Target, a thiol oxidase from a viral metagenome (possibly one domain of it): MSPKNWGPPIWTFFHTLAEKINEDKFETVGPELFRYIASICNNLPCPECTSHAKYFLSKVDPRRVNSKKALKDLLFVFHNIVSKRKNRPLFRYVEFLEAYKDKNLIVTFNNFLKAYSTDGNMKLMTENFHRKRFLINFNKWFAANIINFDLKPTQSN
Starting binder, a 74-residue helical miniprotein: MEFEELLSFFSEEEKEAFKTAKFILGPESRKEFIRDIIEDFLKEEFRSSRSGKPSEERKKRLKFLLKRLKKLKE

Modelled complex:
């Protein structure tokens, strides 16, 4: 899967996680969530994409990602920095708010798994093993913490 | 003042987001990420204004902010 195909599901999942986490649970769950987001970015299908994300995230003080709003705002800037690097249009804050307010977290999680688990590159065999091991741990964490997220889809039919 | 002046173009939500990111990333990352992304937003808005009929005041404001941003990158 090309970067254009695996990127959007991962971004959608990240933004939906930030949108759906319960604000009153952020102090206990948020630091772990941010660590998992950073770990996902440490093992992207594209080595240059991984290096760029790692470098940006190395500048983040994790203690300052201390609220749902802080995580949402960080992701807004991070997403646009990546879009700038790829010569793609930037997105205004209101566009992010509208894009992710109606997402279903479970659907975005499944789409993330499909995009993140795909590997068509034999050079990445060791990375695939680490990715699978990581996903086992992340799946356990996500299942154990699912009650801390708003799972209700937007009520439109 | 200089950073706040650059933010005058953005919505309140965007101003807060840039301030939050500035806090999270710390001072040395401001040049590398925050100022550069702000510059690109301003340039993108200027190009979008070219496709329509932007007000002369809007164009003057964008040019002023872009000039100030160049000085900050010295």
């Amino acid at each position: 899967m090309s970067p254009k195909n695996w990127g959007p599901p991962i971004w959608t999942f990240f933004h939906t996680l930030a949108e759906k986490i319960n604000e009153d649970k952020f102090e206990t769950v948020g630091p772990e969530l941010f660590r998992y987001i950073a770990s996902i970015c440490n093992n992207l299908p594209c080595p240059e994409c991984t290096s760029h994300a790692k470098y940006f995230l190395s500048k983040v003080d994790p203690r300052r990602v201390n609220s749902k709003k802080a995580l949402k705002d960080l992701l807004f800037v991070f997403h646009n920095i990546v879009s700038k690097r790829k010569n793609r249009p930037l997105f205004r804050y209101v566009e992010f708010l509208e894009a992710y307010k109606d997402k279903n977290l479970i659907v975005t999680f499944n789409n993330f798994l499909k995009a993140y688990s795909t590997d068509g590159n034999m050079k990445l065999m060791t990375e695939n093993f680490h990715r699978k091991r990581f996903l086992i741990n992340f799946n356990k964490w996500f299942a154990a913490n699912i009650i801390n997220f708003d799972l209700k889809p937007t009520q439109s039919n | 003042m200089e950073f706040e002046e650059l933010l005058s173009f953005f919505s309140e939500e965007e101003k807060e987001a840039f301030k939050t990111a500035k806090f999270i990333l710390g001072p040395e990352s401001r040049k590398e990420f925050i100022r550069d992304i702000i510059e690109d937003f301003l340039k993108e808005e200027f190009r979008s204004s070219r496709s329509g009929k932007p007000s002369e005041e809007r164009k003057k404001r964008l040019k002023f902010l872009l000039k100030r941003l160049k000085k900050l990158k010295e």

The site on the target was mostly helical, with loops at its edges. It offered a greasy strip (Phe56, Leu74, Phe76, Val77, Ile81, Leu90) bordered by positive charges (Lys59, Arg64, Lys69, Lys84, Arg92), with a few acids, such as Asp61 and Asp73, among them. The binder met it with its second and third helices. Any binding effect described here is a computational prediction, not a measurement, and the structures are computed too. Each design was compared with the baseline, the best design up to that point.

The first design combined Glu16 to Asp, Glu32 to Asp and Glu45 to Leu. In the baseline, Glu16 on helix 2 formed a salt bridge with target Lys69. On helix 3, Glu32 hydrogen-bonded to Tyr55 and Glu45 paired with Arg92. The trio ranked lower, so the baseline stayed. Asp16 only grazed Lys69, Asp32 lost Tyr55, and Leu45 had little hold on Arg92. Aspartate's shorter side chain and leucine's lack of charge probably both cost contacts.

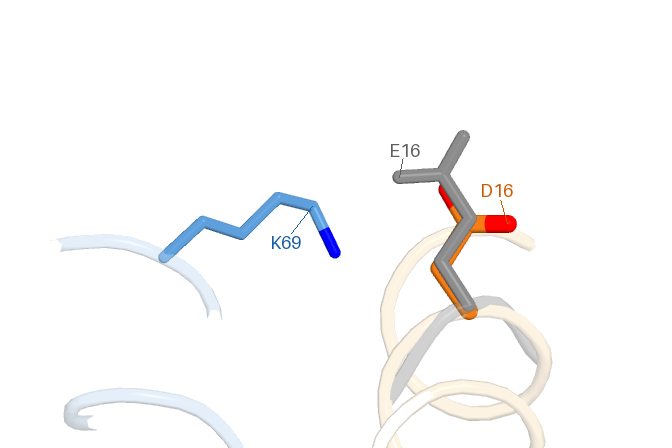
Close-up of Glu16 to Asp near target Lys69, with the old side chain in gray, the new one in orange and the target's residues in blue. These views use one predicted model apiece and draw its polar contacts as dashes; the text counts only contacts that most of the models share.

The next design carried Phe10 to Glu, Glu14 to Gln and Glu44 to Thr. Phe10, in a loop, lightly touched Arg92. Glu14 on helix 2 made a salt bridge with Arg92 and a hydrogen bond to the backbone of Tyr93, while Glu44 on helix 3 used its side chain to reach the backbone of Leu90. This was a much poorer predicted binder, and the baseline was kept. The model no longer placed the binder reliably, so the new contacts can't be read. Glutamine is neutral, so losing the charge pair with Arg92 may have contributed.

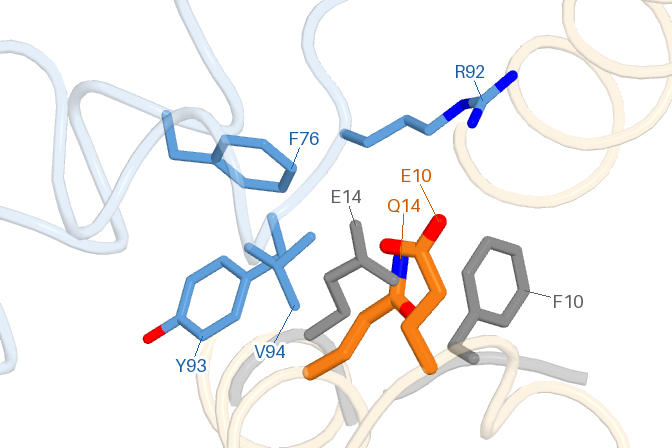
Close-up of Glu14 to Gln and Phe10 to Glu, with target Phe76, Arg92, Tyr93 and Val94.

Then came Glu14 to Asp, Ile24 to Asp and Phe33 to Leu. Ile24 on helix 2 sat among Val60, Arg64, Val65, Ala70 and Leu74, and its backbone hydrogen-bonded with that of Asp61. Phe33 on helix 3 lay against Tyr55, Phe56 and Ile81. The swaps were predicted to destabilize the complex strongly, and the baseline held. No trustworthy docked arrangement came out. A charged aspartate is a poor match for the largely greasy surroundings of position 24, a likely part of the problem.

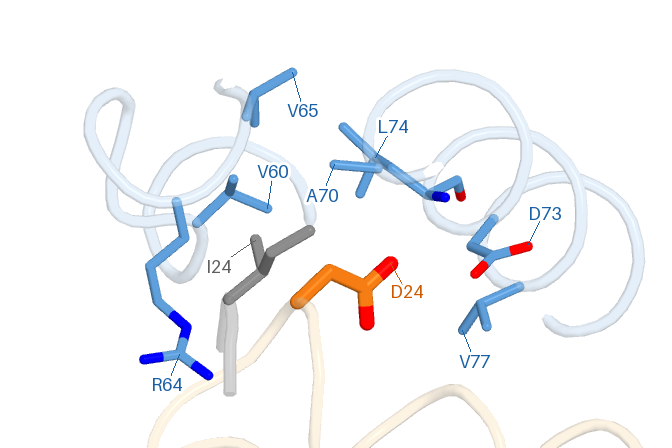
Close-up of Ile24 to Asp, with target Val60, Arg64, Val65, Ala70, Asp73, Leu74 and Val77.

Position 24 was swapped again, this time Ile24 to Pro, with Phe18 to Ile and Ser29 to Asp. Phe18 on helix 2 packed against Phe76 and Val77; Ser29, on helix 3, only brushed Lys59. The design came out far behind in the prediction, leaving the baseline in place. Its position on the target was again uncertain. Proline fits badly in the middle of a helix, so it may have disturbed helix 2.

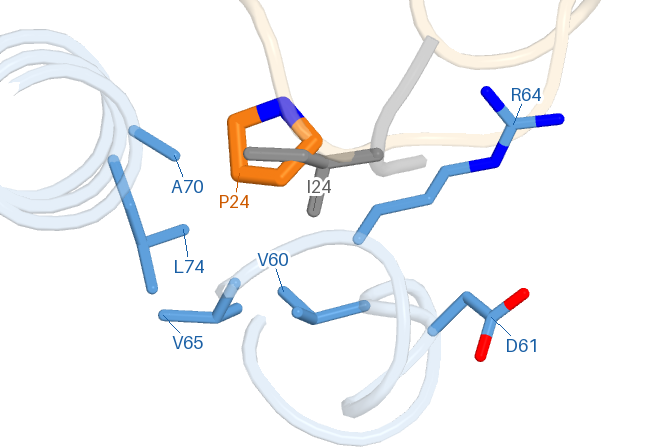
Close-up of Ile24 to Pro, with target Val60, Asp61, Arg64, Val65, Ala70 and Leu74.

The following design took Glu14 to Asp, Ala17 to Ser and Phe23 to Trp, all on helix 2. Ala17 nestled against Asp73, Phe76 and Tyr93, and Phe23 packed on Arg64 while its backbone hydrogen-bonded to the same residue. The trio ranked far lower, and the baseline was retained. Here the binder was placed, but it had shifted. Asp14 made only light contact with Arg92 and Tyr93, Ser17 kept just Phe76, Trp23 reached Arg64 and Ala70, and unchanged Phe18 lost both its partners. The bulkier tryptophan may have helped push the binder over.

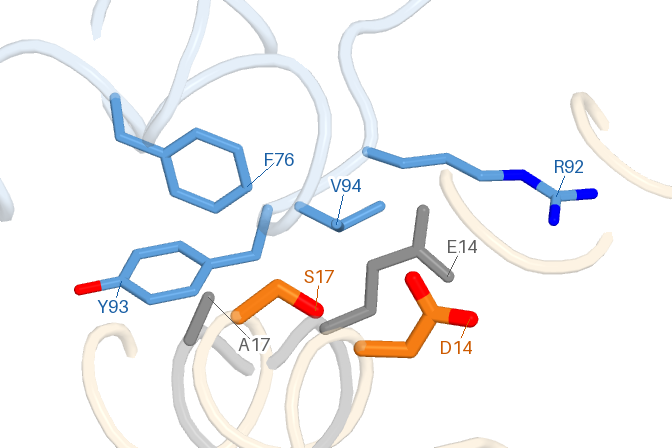
Close-up of Ala17 to Ser and Glu14 to Asp, with the old binder laid onto the new pose and target Phe76, Arg92, Tyr93 and Val94 drawn.

Phe9 to Asp, Phe23 to Asp and Glu44 to Met were tried together next. Phe9 on helix 1 had only skimmed Arg92; Phe23 and Glu44 had the roles already described. The design was predicted to be harmful, and the baseline did not change. Asp23 kept its backbone hydrogen bond but no longer packed on Arg64, while Met44 packed on Leu90 and Arg92. Methionine can't replace glutamate's side-chain hydrogen bond to the Leu90 backbone, which may have been part of the cost.

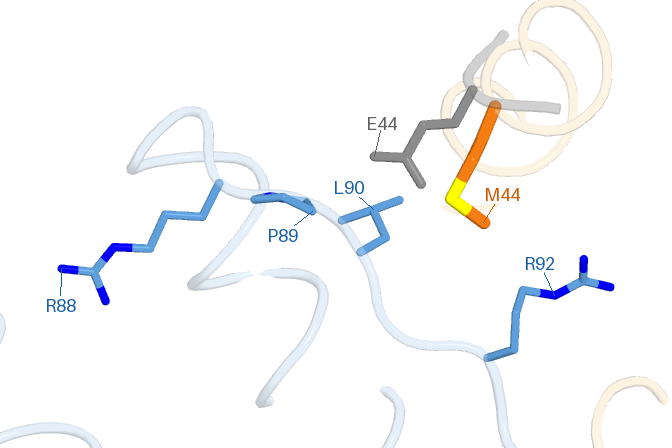
Close-up of Glu44 to Met, with target Arg88, Pro89, Leu90 and Arg92.

Another swap at position 24, Ile24 to Ala, came with Glu28 to Ser and Glu45 to Ser. Glu28, on helix 3, had no lasting contact with the target; Ile24 and Glu45 still had their greasy pocket and Arg92 salt bridge. The trio came out behind, so the baseline remained. Ala24 held the backbone hydrogen bond with Asp61 but lost the side-chain packing, and Ser45 barely met Arg92. Alanine's small size probably left space around position 24.

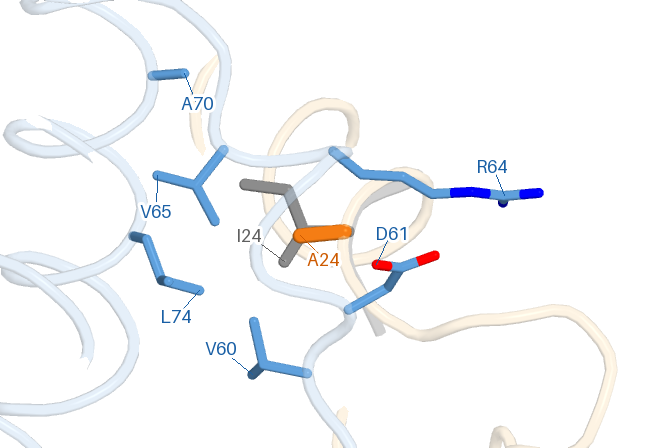
Close-up of Ile24 to Ala, with target Val60, Asp61, Arg64, Val65, Ala70 and Leu74.

Next were Glu13 to Asp, Leu25 to Lys and Phe41 to Met. On helix 2, Glu13 lay on Tyr93 and Leu25 packed against Phe56, Lys59 and Val60. Phe41 on helix 3 covered Phe76, Asn80, Leu90, Phe91 and Arg92. This was a far poorer predicted binder, and the baseline stood. There was no dependable placement to inspect. Lys25 would bring a positive charge close to target Lys59, a plausible source of repulsion.

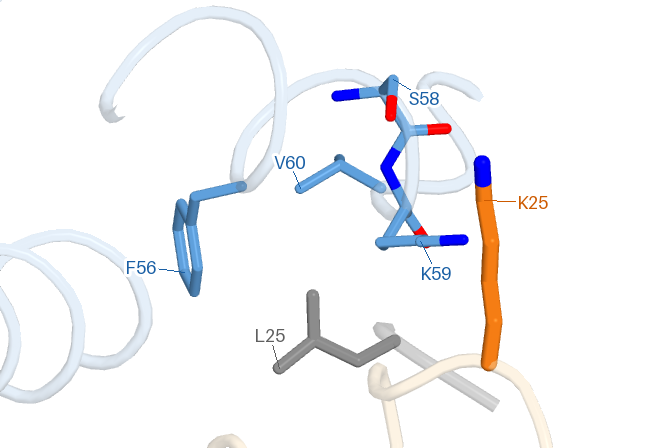
Close-up of Leu25 to Lys, with the variant laid onto the earlier design's pose and target Phe56, Ser58, Lys59 and Val60 drawn.

Phe41 to Lys followed, joined by Glu13 to Tyr and Glu44 to Tyr. All three old residues were still making the contacts described above, with Phe41 the most extensive. The design was predicted to destabilize the complex severely, and the baseline was unchanged. The model gave no settled pose. Lys41 would swap an aromatic ring for a positive charge beside Arg92, a likely mismatch.

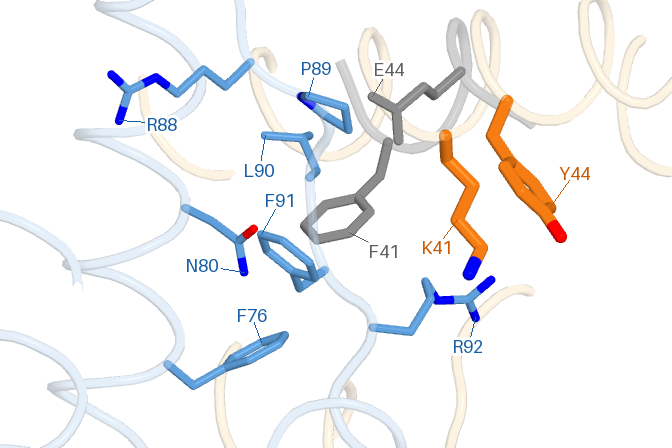
Close-up of Phe41 to Lys and Glu44 to Tyr, with the variant laid onto the earlier design's pose and target Phe76, Asn80, Arg88, Pro89, Leu90, Phe91 and Arg92 drawn.

Three helix 3 swaps came next: Ile37 to Val, Asp40 to Gln and Phe41 to Gln. Ile37 packed on Asn80, Ile81, Lys84 and Leu90, and Asp40 formed a salt bridge with Lys84. Together the swaps ranked far lower, and the baseline went forward as it was. The binder's placement was too uncertain to interpret. Polar Gln41 is a weak substitute for phenylalanine against Phe76 and Leu90, which may explain some of the drop.

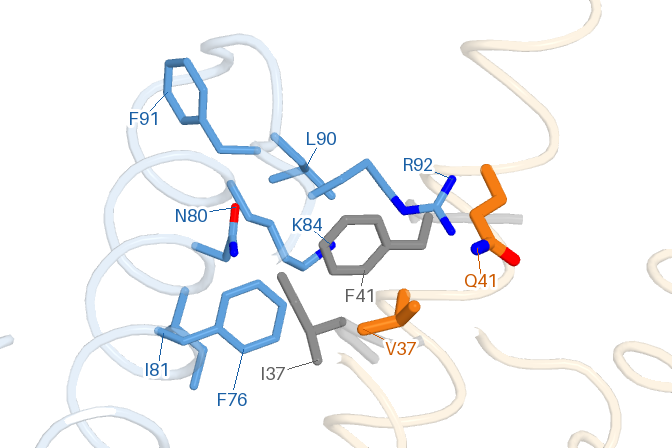
Close-up of Phe41 to Gln and Ile37 to Val, with the variant laid onto the earlier design's pose and target Phe76, Asn80, Ile81, Lys84, Leu90, Phe91 and Arg92 drawn.

The next design kept position 41 greasy, with Phe41 to Leu, and added Phe18 to Leu and Glu44 to Lys. The baseline phenylalanines both packed on Phe76, while Glu44 held the Leu90 backbone. It fell well behind in the prediction, and the baseline survived. Again, the complex was not modelled with confidence. Two aromatic rings were lost, and Lys44 would place a positive charge near Arg92; either could have hurt.

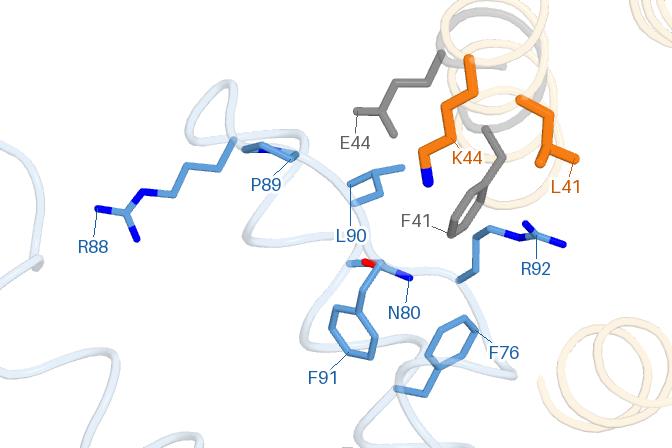
Close-up of Phe41 to Leu and Glu44 to Lys, with target Phe76, Asn80, Arg88, Pro89, Leu90, Phe91 and Arg92.

Glu14 to Gln and Glu16 to Gln were then paired with Lys59 to Ile, the last on binder helix 4 and away from any steady target contact. The glutamates had been bridging to Arg92 and Lys69. This design was predicted to be strongly harmful, so the baseline stayed put. No reliable interface was produced. Both glutamines are neutral, so the loss of two charge pairs is a reasonable suspect.

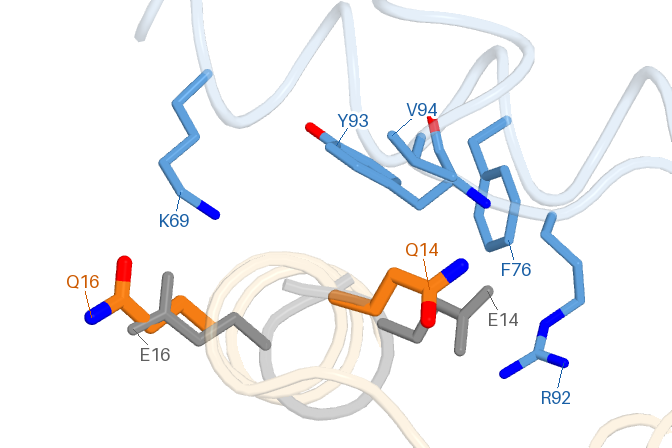
Close-up of Glu14 to Gln and Glu16 to Gln, with the variant laid onto the earlier design's pose and target Lys69, Phe76, Arg92, Tyr93 and Val94 drawn.

Phe23 to Met, Ser29 to Thr and Asp40 to Tyr formed the next trio. Phe23 packed on Arg64 and hydrogen-bonded to it through its backbone, Ser29 grazed Lys59, and Asp40 paired with Lys84. The result was predicted to be harmless, level with the baseline, which was not replaced. Met23 still packed on Arg64 but lost the backbone hydrogen bond. Tyr40 gave up Lys84, packed on Leu90 and hydrogen-bonded to its backbone. That new contact may have offset the lost salt bridge.

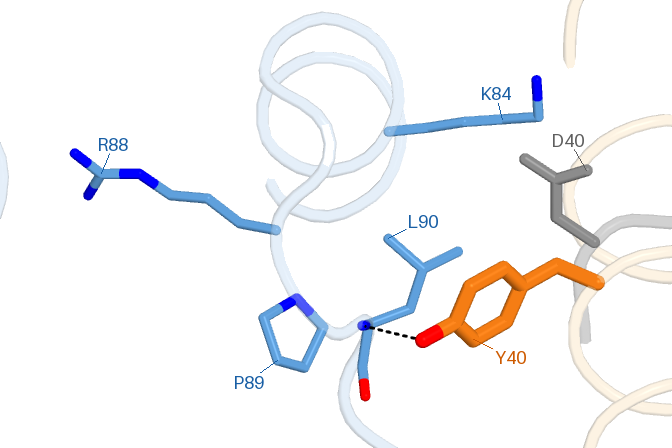
Close-up of Asp40 to Tyr, with target Lys84, Arg88, Pro89 and Leu90.

Phe9 to Asn, Glu14 to Gln and Phe41 to Leu came next. Of these, Phe9 had the slightest role, a light touch on Arg92, while Glu14 and Phe41 were both well engaged. The trio was a much poorer predicted binder, and the baseline persisted. Its pose could not be trusted. Losing the charge at 14 and the ring at 41 could both have weakened the hold on Arg92, though the blame can't be divided.

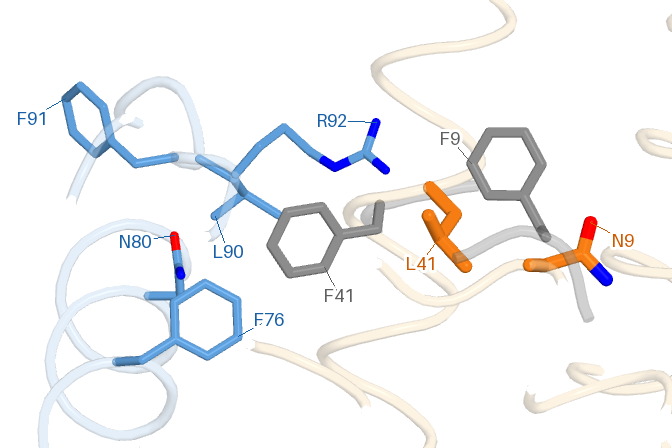
Close-up of Phe41 to Leu and Phe9 to Asn, with the variant laid onto the earlier design's pose and target Phe76, Asn80, Leu90, Phe91 and Arg92 drawn.

The next design held Ser11 to Asp, Ile24 to Thr and Asp40 to Ala. Ser11 sat in a loop and just touched Arg92; Ile24 filled its usual pocket, and Asp40 bridged to Lys84. This one ranked higher and became the new baseline, carrying all three swaps. Thr24 kept the backbone hydrogen bond but packed only on Val65, Ala40 still lay on Lys84, and Asp11 had no steady contact. Unchanged Ile34 gained Val77, while Glu16 lost its Lys69 salt bridge. On balance the contacts don't explain the gain.

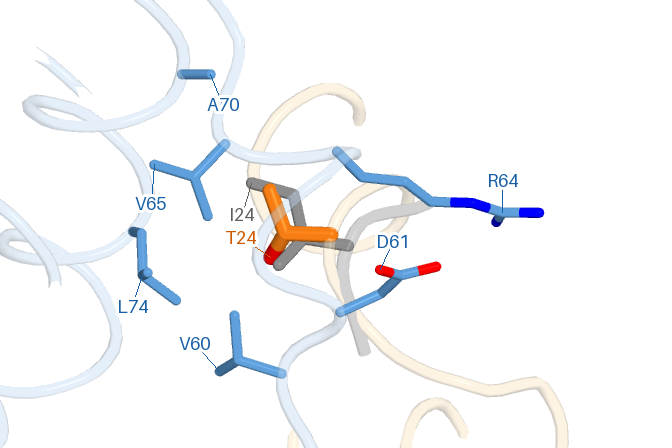
Close-up of Ile24 to Thr, with target Val60, Asp61, Arg64, Val65, Ala70 and Leu74.

On that new baseline, Ala21 to Lys, Phe23 to Met and Leu25 to Ile were combined on helix 2. Ala21 sat against Val77, Phe23 against Arg64, and Leu25 against Lys59 and Val60. The design came out far behind, and the baseline with Asp11, Thr24 and Ala40 remained. The model could not settle on a pose. Lys21 would put a long, charged side chain where a small one had faced Val77, a probable mismatch of size and polarity.

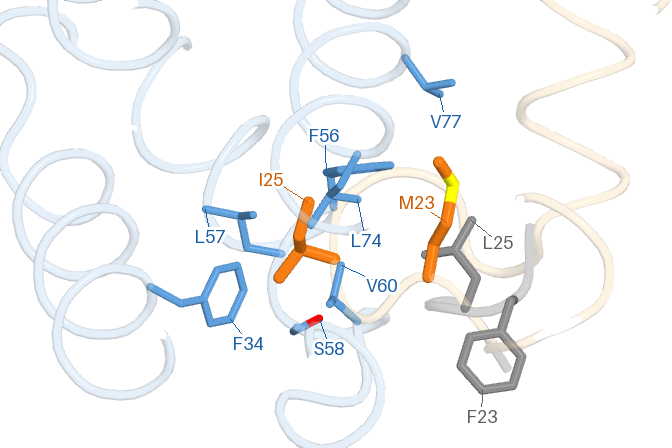
Close-up of Leu25 to Ile and Phe23 to Met, with the variant laid onto the earlier design's pose and target Phe34, Phe56, Leu57, Ser58, Val60, Leu74 and Val77 drawn.

Thr24 to Ile, Asp36 to Pro and Ile37 to Leu followed. Thr24 packed only on Val65 besides its backbone bond to Asp61; Asp36, on helix 3, skimmed Lys84; Ile37 packed on Asn80, Ile81 and Lys84. The trio was predicted to stabilize the complex and became the baseline. Ile24 regained Val60, Arg64, Ala70 and Leu74, Leu37 packed on Val77 and Asn80, and Pro36 still only skimmed Lys84. The larger, greasier side chain at 24 probably helped, but its share wasn't isolated.

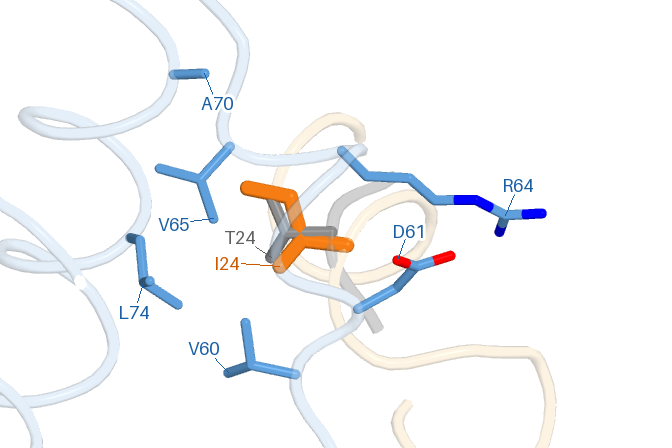
Close-up of Thr24 to Ile, with target Val60, Asp61, Arg64, Val65, Ala70 and Leu74.

This last design was the best overall. It differed from the start by Ser11 to Asp, Asp36 to Pro, Ile37 to Leu and Asp40 to Ala, and its interface was modelled with confidence.

Final binder: MEFEELLSFFDEEEKEAFKTAKFILGPESRKEFIRPLIEAFLKEEFRSSRSGKPSEERKKRLKFLLKRLKKLKE

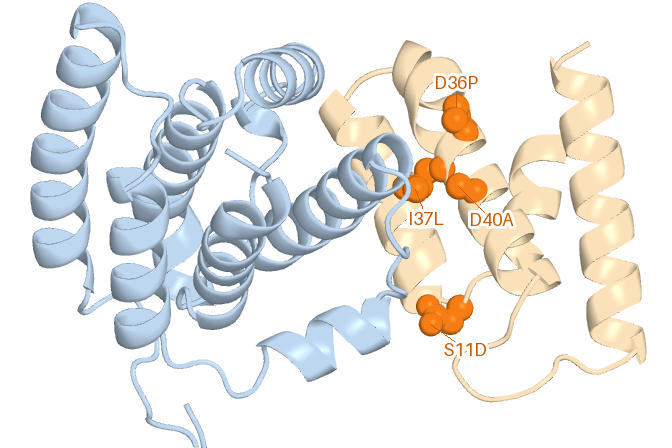
The whole final complex, with the target in pale blue, the binder in pale orange, and the side chains that differ from the start shown as orange spheres.

What the predictions favored was a greasy core ringed by well-placed acids. Because swaps always came in threes, each lesson is a tendency, not a proven single effect. On helix 2, position 24 seemed best served by isoleucine against Val60, Val65 and Leu74; threonine was tolerated in one higher-ranking design, whereas alanine, aspartate and proline appeared only in lower-ranking ones. Phe18, Ala21 and Leu25 supported that core, and no design that changed them held up. On helix 3, Phe41 looked most demanding: methionine, leucine, lysine and glutamine all appeared in designs that fell far behind, which favors keeping the phenylalanine. Position 37 accepted isoleucine or leucine. Glu14 seemed worth keeping for Arg92 and the Tyr93 backbone, since both aspartate and glutamine came with large drops. Glu44 suited the Leu90 backbone, and every design that replaced it ranked lower, always alongside other swaps. Position 40 did not need its acid: alanine sat in the best designs and tyrosine came out level. The main things to avoid were added positive charge near Lys59 or Arg92, charged side chains in the greasy core, and a shortened or neutralized acid at position 14.